# Reshaping a minibinder against a restriction endonuclease S subunit

Our target was restriction endonuclease subunit S from Thiolapillus sp. The site was a surface of helices, strands and loops, where aromatic and aliphatic side chains lay among charged ones.

The target sequence: MEGKQPEGMTEEIAALFPDRLVDSELGMIPEGWEYKALGDMINIFDSKRIPLSRSQRKARQGKYPYYGATSIMDYVDDYIFDGVYVLIGEDGSVKKPDGTPFLQYVSGKIWVNNHAHVIQGKRLVTSEYIYLFLSRFNIGPFITGAVQPKLNQGNLKLIPIISPDDK

The starting design, a helical minibinder of 85 residues: MEEEKKFDKQFIKIMIKELIELIEELIKLKKKKKAGKLTKEDIKNIKTKIAIAYFLFRQYSDKDPSFSKLMKKLFKIMIKLLKKL

Co-folded model of the target and the binder:
Amino acid sequence: MEGKQPEGMTEEIAALFPDRLVDSELGMIPEGWEYKALGDMINIFDSKRIPLSRSQRKARQGKYPYYGATSIMDYVDDYIFDGVYVLIGEDGSVKKPDGTPFLQYVSGKIWVNNHAHVIQGKRLVTSEYIYLFLSRFNIGPFITGAVQPKLNQGNLKLIPIISPDDK
Amino acid sequence: MEEEKKFDKQFIKIMIKELIELIEELIKLKKKKKAGKLTKEDIKNIKTKIAIAYFLFRQYSDKDPSFSKLMKKLFKIMIKLLKKL
């Protein structure tokens, strides 16, 4: 177990990782890697979100999904975003019993209200990586409000995301 | 549980999508090398992306042997392509 390379791994891939994991404040990580603030690794599109009332949606029914904090709430006649995005619940239902966030991996032409953050990965970090990482991450320490729990944009940006050394 | 299976299924789907996109990028970088335009930055960036994907794969591989077998094949293809850069 100690010093054993994972099966199917070549020396080239192994050279990208240390031979061992080391303990950190947020769990086991490869030696030489570090946590960076999520805000530095994503673009946030929250300012483009537009909430629509139920009556507004009834007047504008169509084929494009209208997303809320955890799910599609309706279908509307227009879209705000066209591409691949990760949606993260901001208020209402913000974390699951295991501490992980409500996440939606969405693509195509969509509308998003003001109850989910809208993000994409940038630079070396893909939106797929962001989704996969956050799906396993305990966001409990980043939630505010005892009565109305919220993952606000400021705390979202502070979530540590693991990154290889920038060598 | 049914919800847990759906989550694992979506995670697998997105991981496969990520790995396929990395393979496509490696193919583009091979063409860039033939054109004499491949940079050290290009190589560093793709190695970093592959390392991140592999780290995520390792976190999941212990939970699904069938997924682990498929992912190992995809990483093997990526390694072969990376060696040609």

Every structure and binding outcome here was a computed prediction, untested by experiment. In each round, a script made replacements in the incumbent, the best binder so far.

## Round 1: Phe11→Tyr

We began in the binder's first helix with Phe11→Tyr, which ranked lower. Phenylalanine had rested against the target's Leu132. The variant could not be placed reliably on the target, so no new contacts explained the loss, and the starting design stayed.

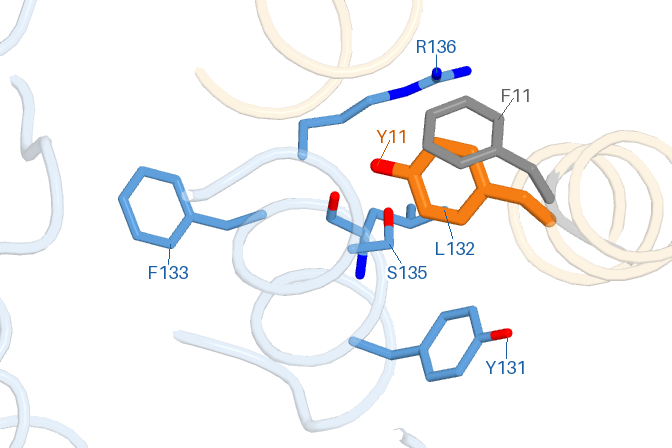
Phe11→Tyr overlaid on the earlier pose, with the old side chain gray, the new one orange, and target residues including Leu132 and Arg136 blue. Each close-up shows one of several predicted models, with close polar atoms joined by dashes; a bond that most other predictions lack is treated as absent in the text.

## Round 2: Glu18→Phe

With Glu18→Phe, in the same helix, predicted binding was stronger. Glutamate had hydrogen-bonded to the target's Thr126 but sat close to the negative charge of its Glu128. Phenylalanine gave up that bond and packed against target Glu128 and Leu132, probably relieving repulsion while burying nonpolar surface. This became the incumbent.

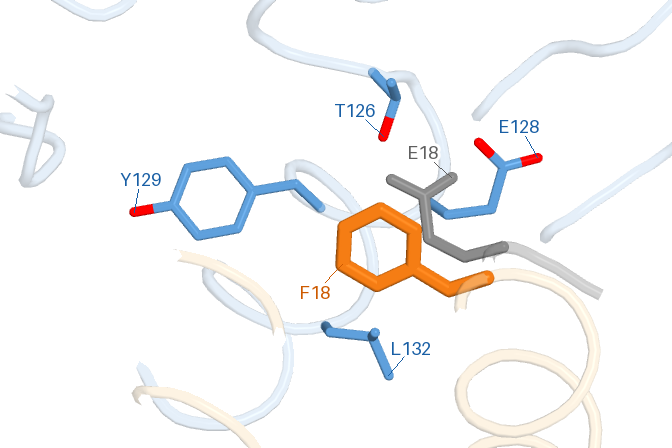
Glu18→Phe beside target Thr126, Glu128, Tyr129 and Leu132.

## Round 3: Tyr60→Asp

Tyr60→Asp, in a binder loop, left the ranking about the same. Packing against the target's Arg136 gave way to a salt bridge with it, apparently an even trade. The incumbent kept tyrosine.

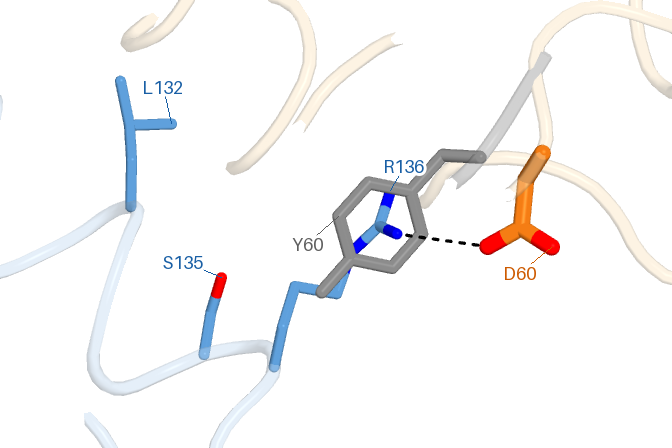
Tyr60→Asp near target Leu132, Ser135 and Arg136.

## Round 4: Ile14→Leu

The Ile14→Leu variant was predicted to bind more weakly and was dropped. From the first helix, isoleucine had touched target Tyr105, Glu128, Tyr131 and Leu132, whereas leucine lost Glu128. A side chain branching close to the backbone may have fitted this spot better.

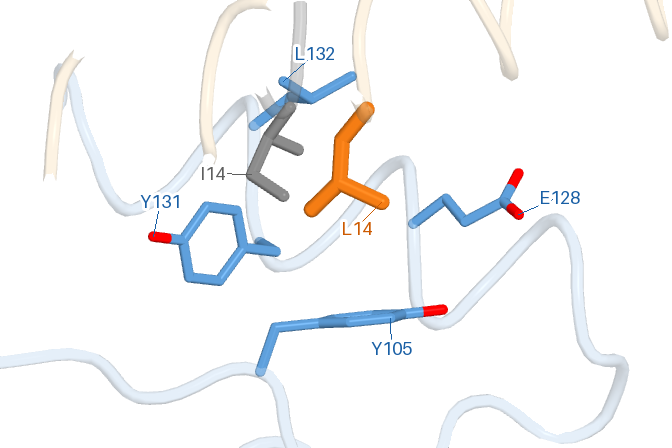
Ile14→Leu among target Tyr105, Glu128, Tyr131 and Leu132.

## Round 5: Ala51→Ile

In the second helix, Ala51→Ile ranked lower, so alanine stayed. Both side chains met the target's Phe17 and Trp33. The extra bulk found no new partner, which suggested there was little room against those rings.

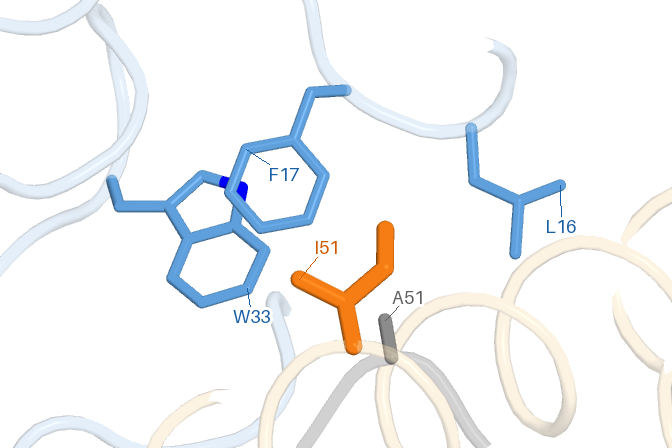
Ala51→Ile facing target Leu16, Phe17 and Trp33.

## Round 6: Arg58→Trp

Further along that helix, Arg58→Trp made little difference to predicted binding. Arginine had only grazed the target's Leu21. Tryptophan lay against target Lys4, Gln5 and Leu21 and hydrogen-bonded to the Lys4 backbone. The added contacts brought no evident benefit, and the replacement was set aside.

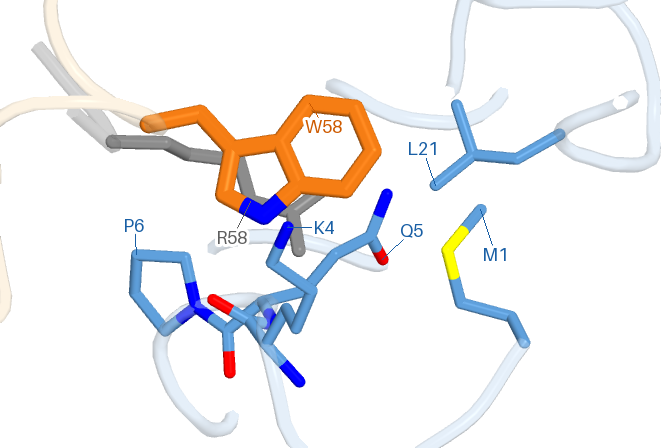
Arg58→Trp with target Lys4, Gln5, Pro6 and Leu21.

## Round 7: Phe55→Trp

Phe55→Trp, also in the second helix, ranked higher. Phenylalanine had nestled among the target's Pro30, Trp33 and Ile162. Tryptophan kept those partners and reached target Phe133, so its larger ring plausibly filled this hydrophobic patch more completely. Binder Phe75 also gained contact with target Ile13. The replacement was carried forward.

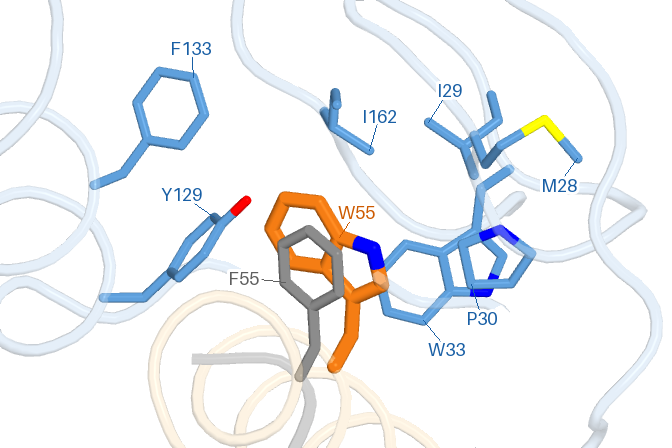
Phe55→Trp amid target Pro30, Trp33, Phe133 and Ile162.

## Round 8: Phe18→Asn and Ser61→Asn

When Phe18→Asn came with Ser61→Asn, predicted binding was far weaker, and both were discarded. Asn18 hydrogen-bonded to target Thr126 but lost the ring's packing against target Tyr129 and Leu132. Binder position 61, in a loop, had no lasting contact either way. Lost nonpolar packing seemed the likelier cause, though the replacements were not tested separately.

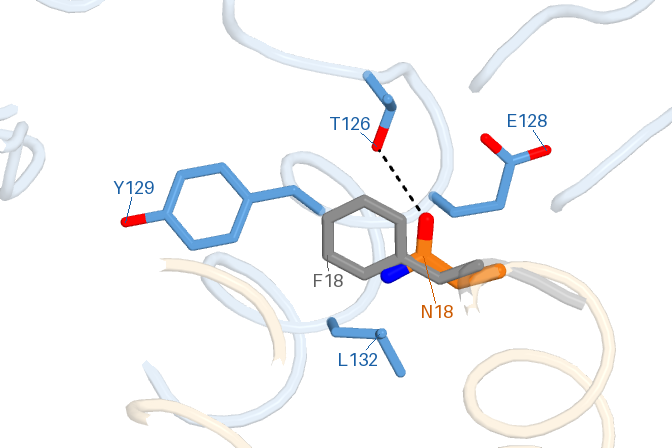
Phe18→Asn beside target Thr126, Glu128, Tyr129 and Leu132.

## Round 9: Phe11→Tyr and Ile14→Val

Together, Phe11→Tyr and Ile14→Val ranked about level with the incumbent, which stayed. Tyr11 added target Ser135 to that position's contacts with Leu132 and Arg136, and Val14 kept all of isoleucine's partners. Notice that the tyrosine disfavored in the first round was tolerated in this different background.

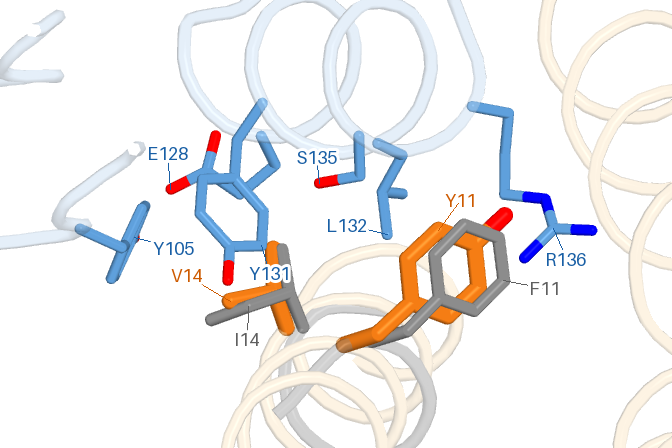
Phe11→Tyr and Ile14→Val against target residues including Tyr105, Leu132 and Ser135.

## Round 10: Ile14→Val

On its own, Ile14→Val left predicted binding essentially unchanged. Valine, which branches where isoleucine does, held the same target partners, while binder Lys17 gained a hydrogen bond to target Tyr105 and a salt bridge with target Glu128. The smaller side chain seemed sufficient, but the incumbent stood.

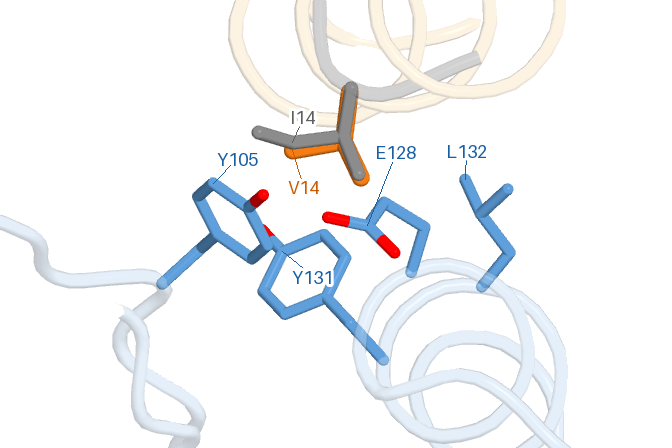
Ile14→Val among target Tyr105, Glu128, Tyr131 and Leu132.

## Round 11: Phe11→Asp and Ile52→Met

The design with Phe11→Asp and Ile52→Met was predicted to bind more tightly and became the incumbent. Asp11 still touched target Leu132 but left target Arg136, against which binder Lys5 now packed. In the second helix, Met52 retained target Tyr129 and Pro164 and exchanged Trp33 for Val125. Its flexible chain may have followed that surface better, but neither replacement could be credited alone.

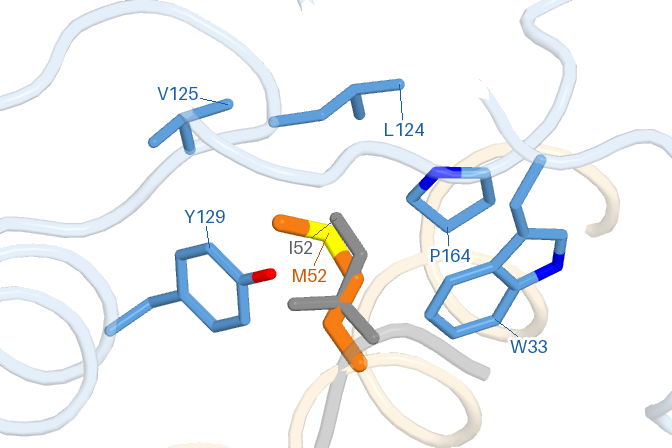
Ile52→Met near target Trp33, Val125, Tyr129 and Pro164.

## Round 12: Ala51→Gln and Phe75→Arg

Pairing Ala51→Gln with Phe75→Arg lowered the ranking, and neither was kept. Position 51 traded target Trp33 for Pro164, and position 75, in the third helix, shifted from target Ile13 to Phe17. Binder Tyr54 also lost Ile13. Either long polar side chain could have been a poor match for this hydrophobic region.

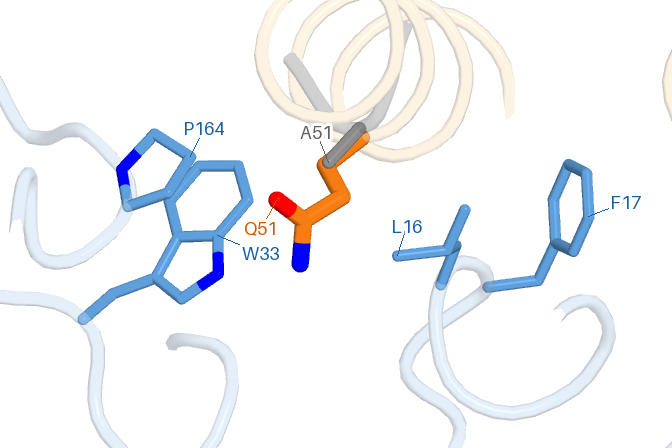
Ala51→Gln with target Leu16, Phe17, Trp33 and Pro164.

## Round 13: Phe18→Leu and Ala51→Ile

Predicted binding was weaker with Phe18→Leu and Ala51→Ile, so the incumbent held. Leu18 no longer reached target Tyr129. Ile51 added target Phe17, but its binder neighbor Ile50 lost target Leu16. Crowding at position 51 would fit round 5, although losing the ring at 18 may also have mattered.

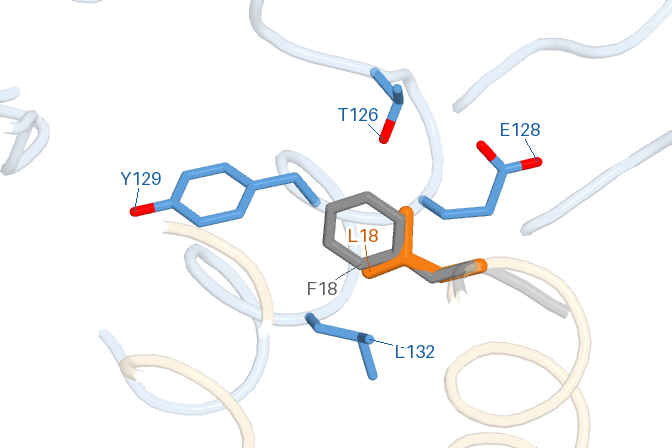
Phe18→Leu beside target Thr126, Glu128, Tyr129 and Leu132.

## Round 14: Ile14→Val and Ser61→Lys

Ile14→Val returned alongside Ser61→Lys, and the pair ranked higher and was adopted. Val14 preserved isoleucine's contacts, Lys61 had no persistent partner, just like serine, and binder Trp55 gained target Tyr129. Valine's earlier neutrality hinted at a role for lysine, but the background had changed, and the contacts left the gain largely unexplained.

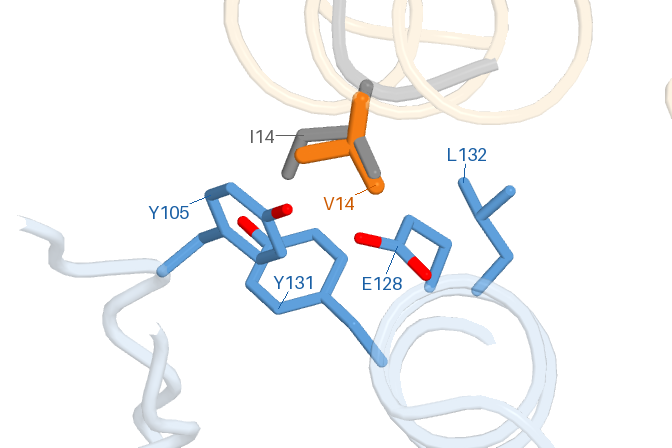
Ile14→Val facing target Tyr105, Glu128, Tyr131 and Leu132.

## Round 15: Glu2→Asn and Glu21→Asn

Glu2→Asn with Glu21→Asn strengthened predicted binding, giving a new incumbent. In the binder's opening loop, Glu2 had merely brushed target Leu26, while Asn2 settled against target Arg136 with backbone hydrogen bonding. Nearby, binder Lys5 gained a salt bridge with target Asp98 and a hydrogen bond to target Thr100.

In the first helix, Glu21 had faced the like charge of target Glu128, and Asn21 hydrogen-bonded to it instead. A better anchored loop and reduced repulsion were both plausible contributors, and this round could not separate them.

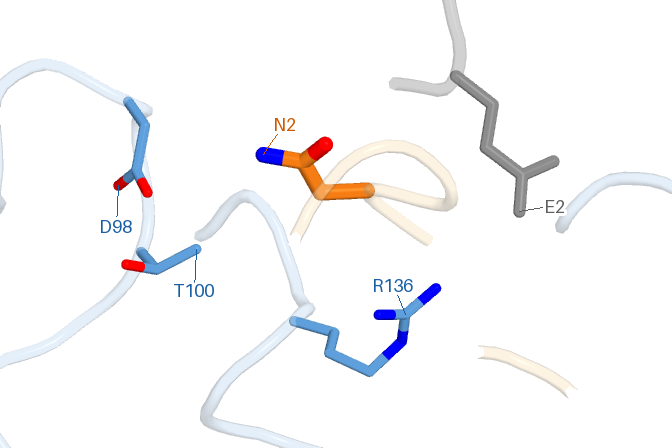
Glu2→Asn near target Asp98, Thr100 and Arg136, with the old binder overlaid on the new pose.

## Round 16: Ile12→Ala and Lys49→Arg

The ranking hardly moved with Ile12→Ala and Lys49→Arg, and neither was retained. Position 12, in the first helix, had no stable target contact before or after. In the second helix, Arg49 kept target Leu124 but lost Thr126. Gains and losses elsewhere may have balanced out.

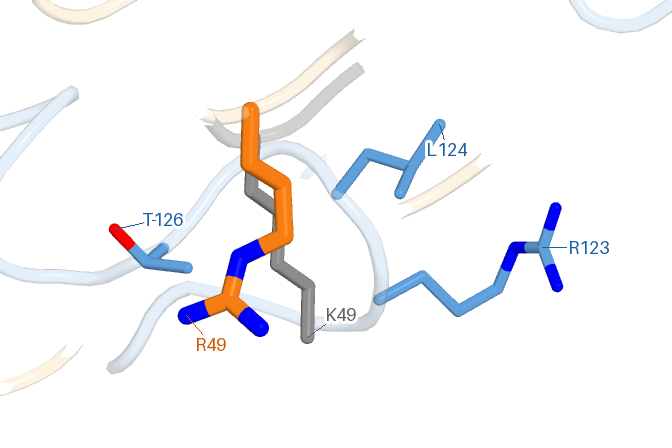
Lys49→Arg alongside target Arg123, Leu124 and Thr126.

## Round 17: Lys44→Arg and Asn45→Asp

With Lys44→Arg and Asn45→Asp, both in the second helix, the binder was predicted to bind about as tightly as before. Arg44 lost lysine's hydrogen bond to the backbone of target Lys167. Asp45 stayed against target Leu124 and added a salt bridge with target Arg123, perhaps offsetting that loss. The incumbent remained.

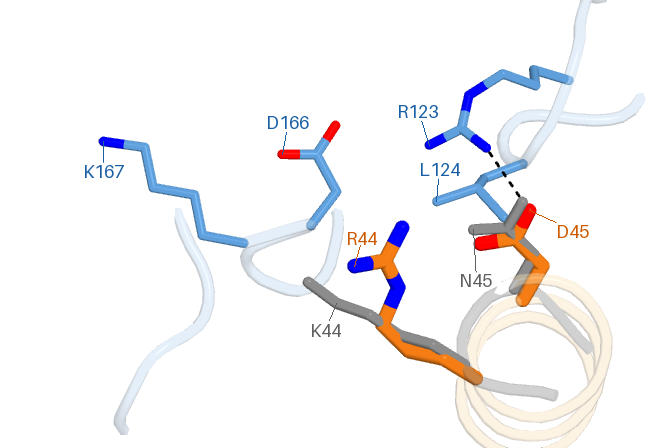
Lys44→Arg and Asn45→Asp near target Arg123, Leu124, Asp166 and Lys167.

## The resulting design and what the target favored

The best design came from round 15 and ranked far higher than the start, with a confidently predicted interface. It carried Glu2→Asn, Phe11→Asp, Ile14→Val, Glu18→Phe, Glu21→Asn, Ile52→Met, Phe55→Trp and Ser61→Lys.

Its sequence: MNEEKKFDKQDIKVMIKFLINLIEELIKLKKKKKAGKLTKEDIKNIKTKIAMAYWLFRQYKDKDPSFSKLMKKLFKIMIKLLKKL

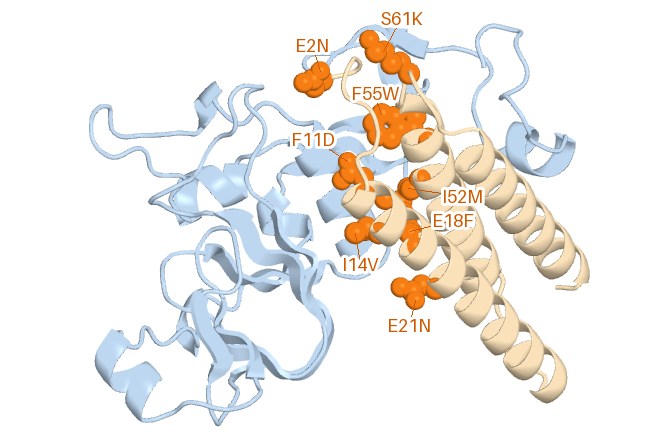
The whole final complex, with the target pale blue, the binder pale orange, and side chains that differ from the start as orange spheres.

So what did this target want? The predictions favored a closely fitted hydrophobic center. The clearest evidence was for phenylalanine at binder position 18, against target Glu128 and Tyr129, and tryptophan at 55, among target Pro30, Trp33, Phe133 and Ile162. Around them, the binder fared best with isoleucine or valine at 14 and a small alanine at 51.

With support only from paired replacements, the predictions also favored methionine at 52, a neutral hydrogen-bonding side chain at 21, and asparagine at 2, where the binder's backbone met target Arg136. They argued against negative charge facing target Glu128, giving up the ring at 18, leucine at 14 and bulk at 51. Extra contacts at the rim, as at binder positions 45, 58 and 60, were not enough to strengthen predicted binding.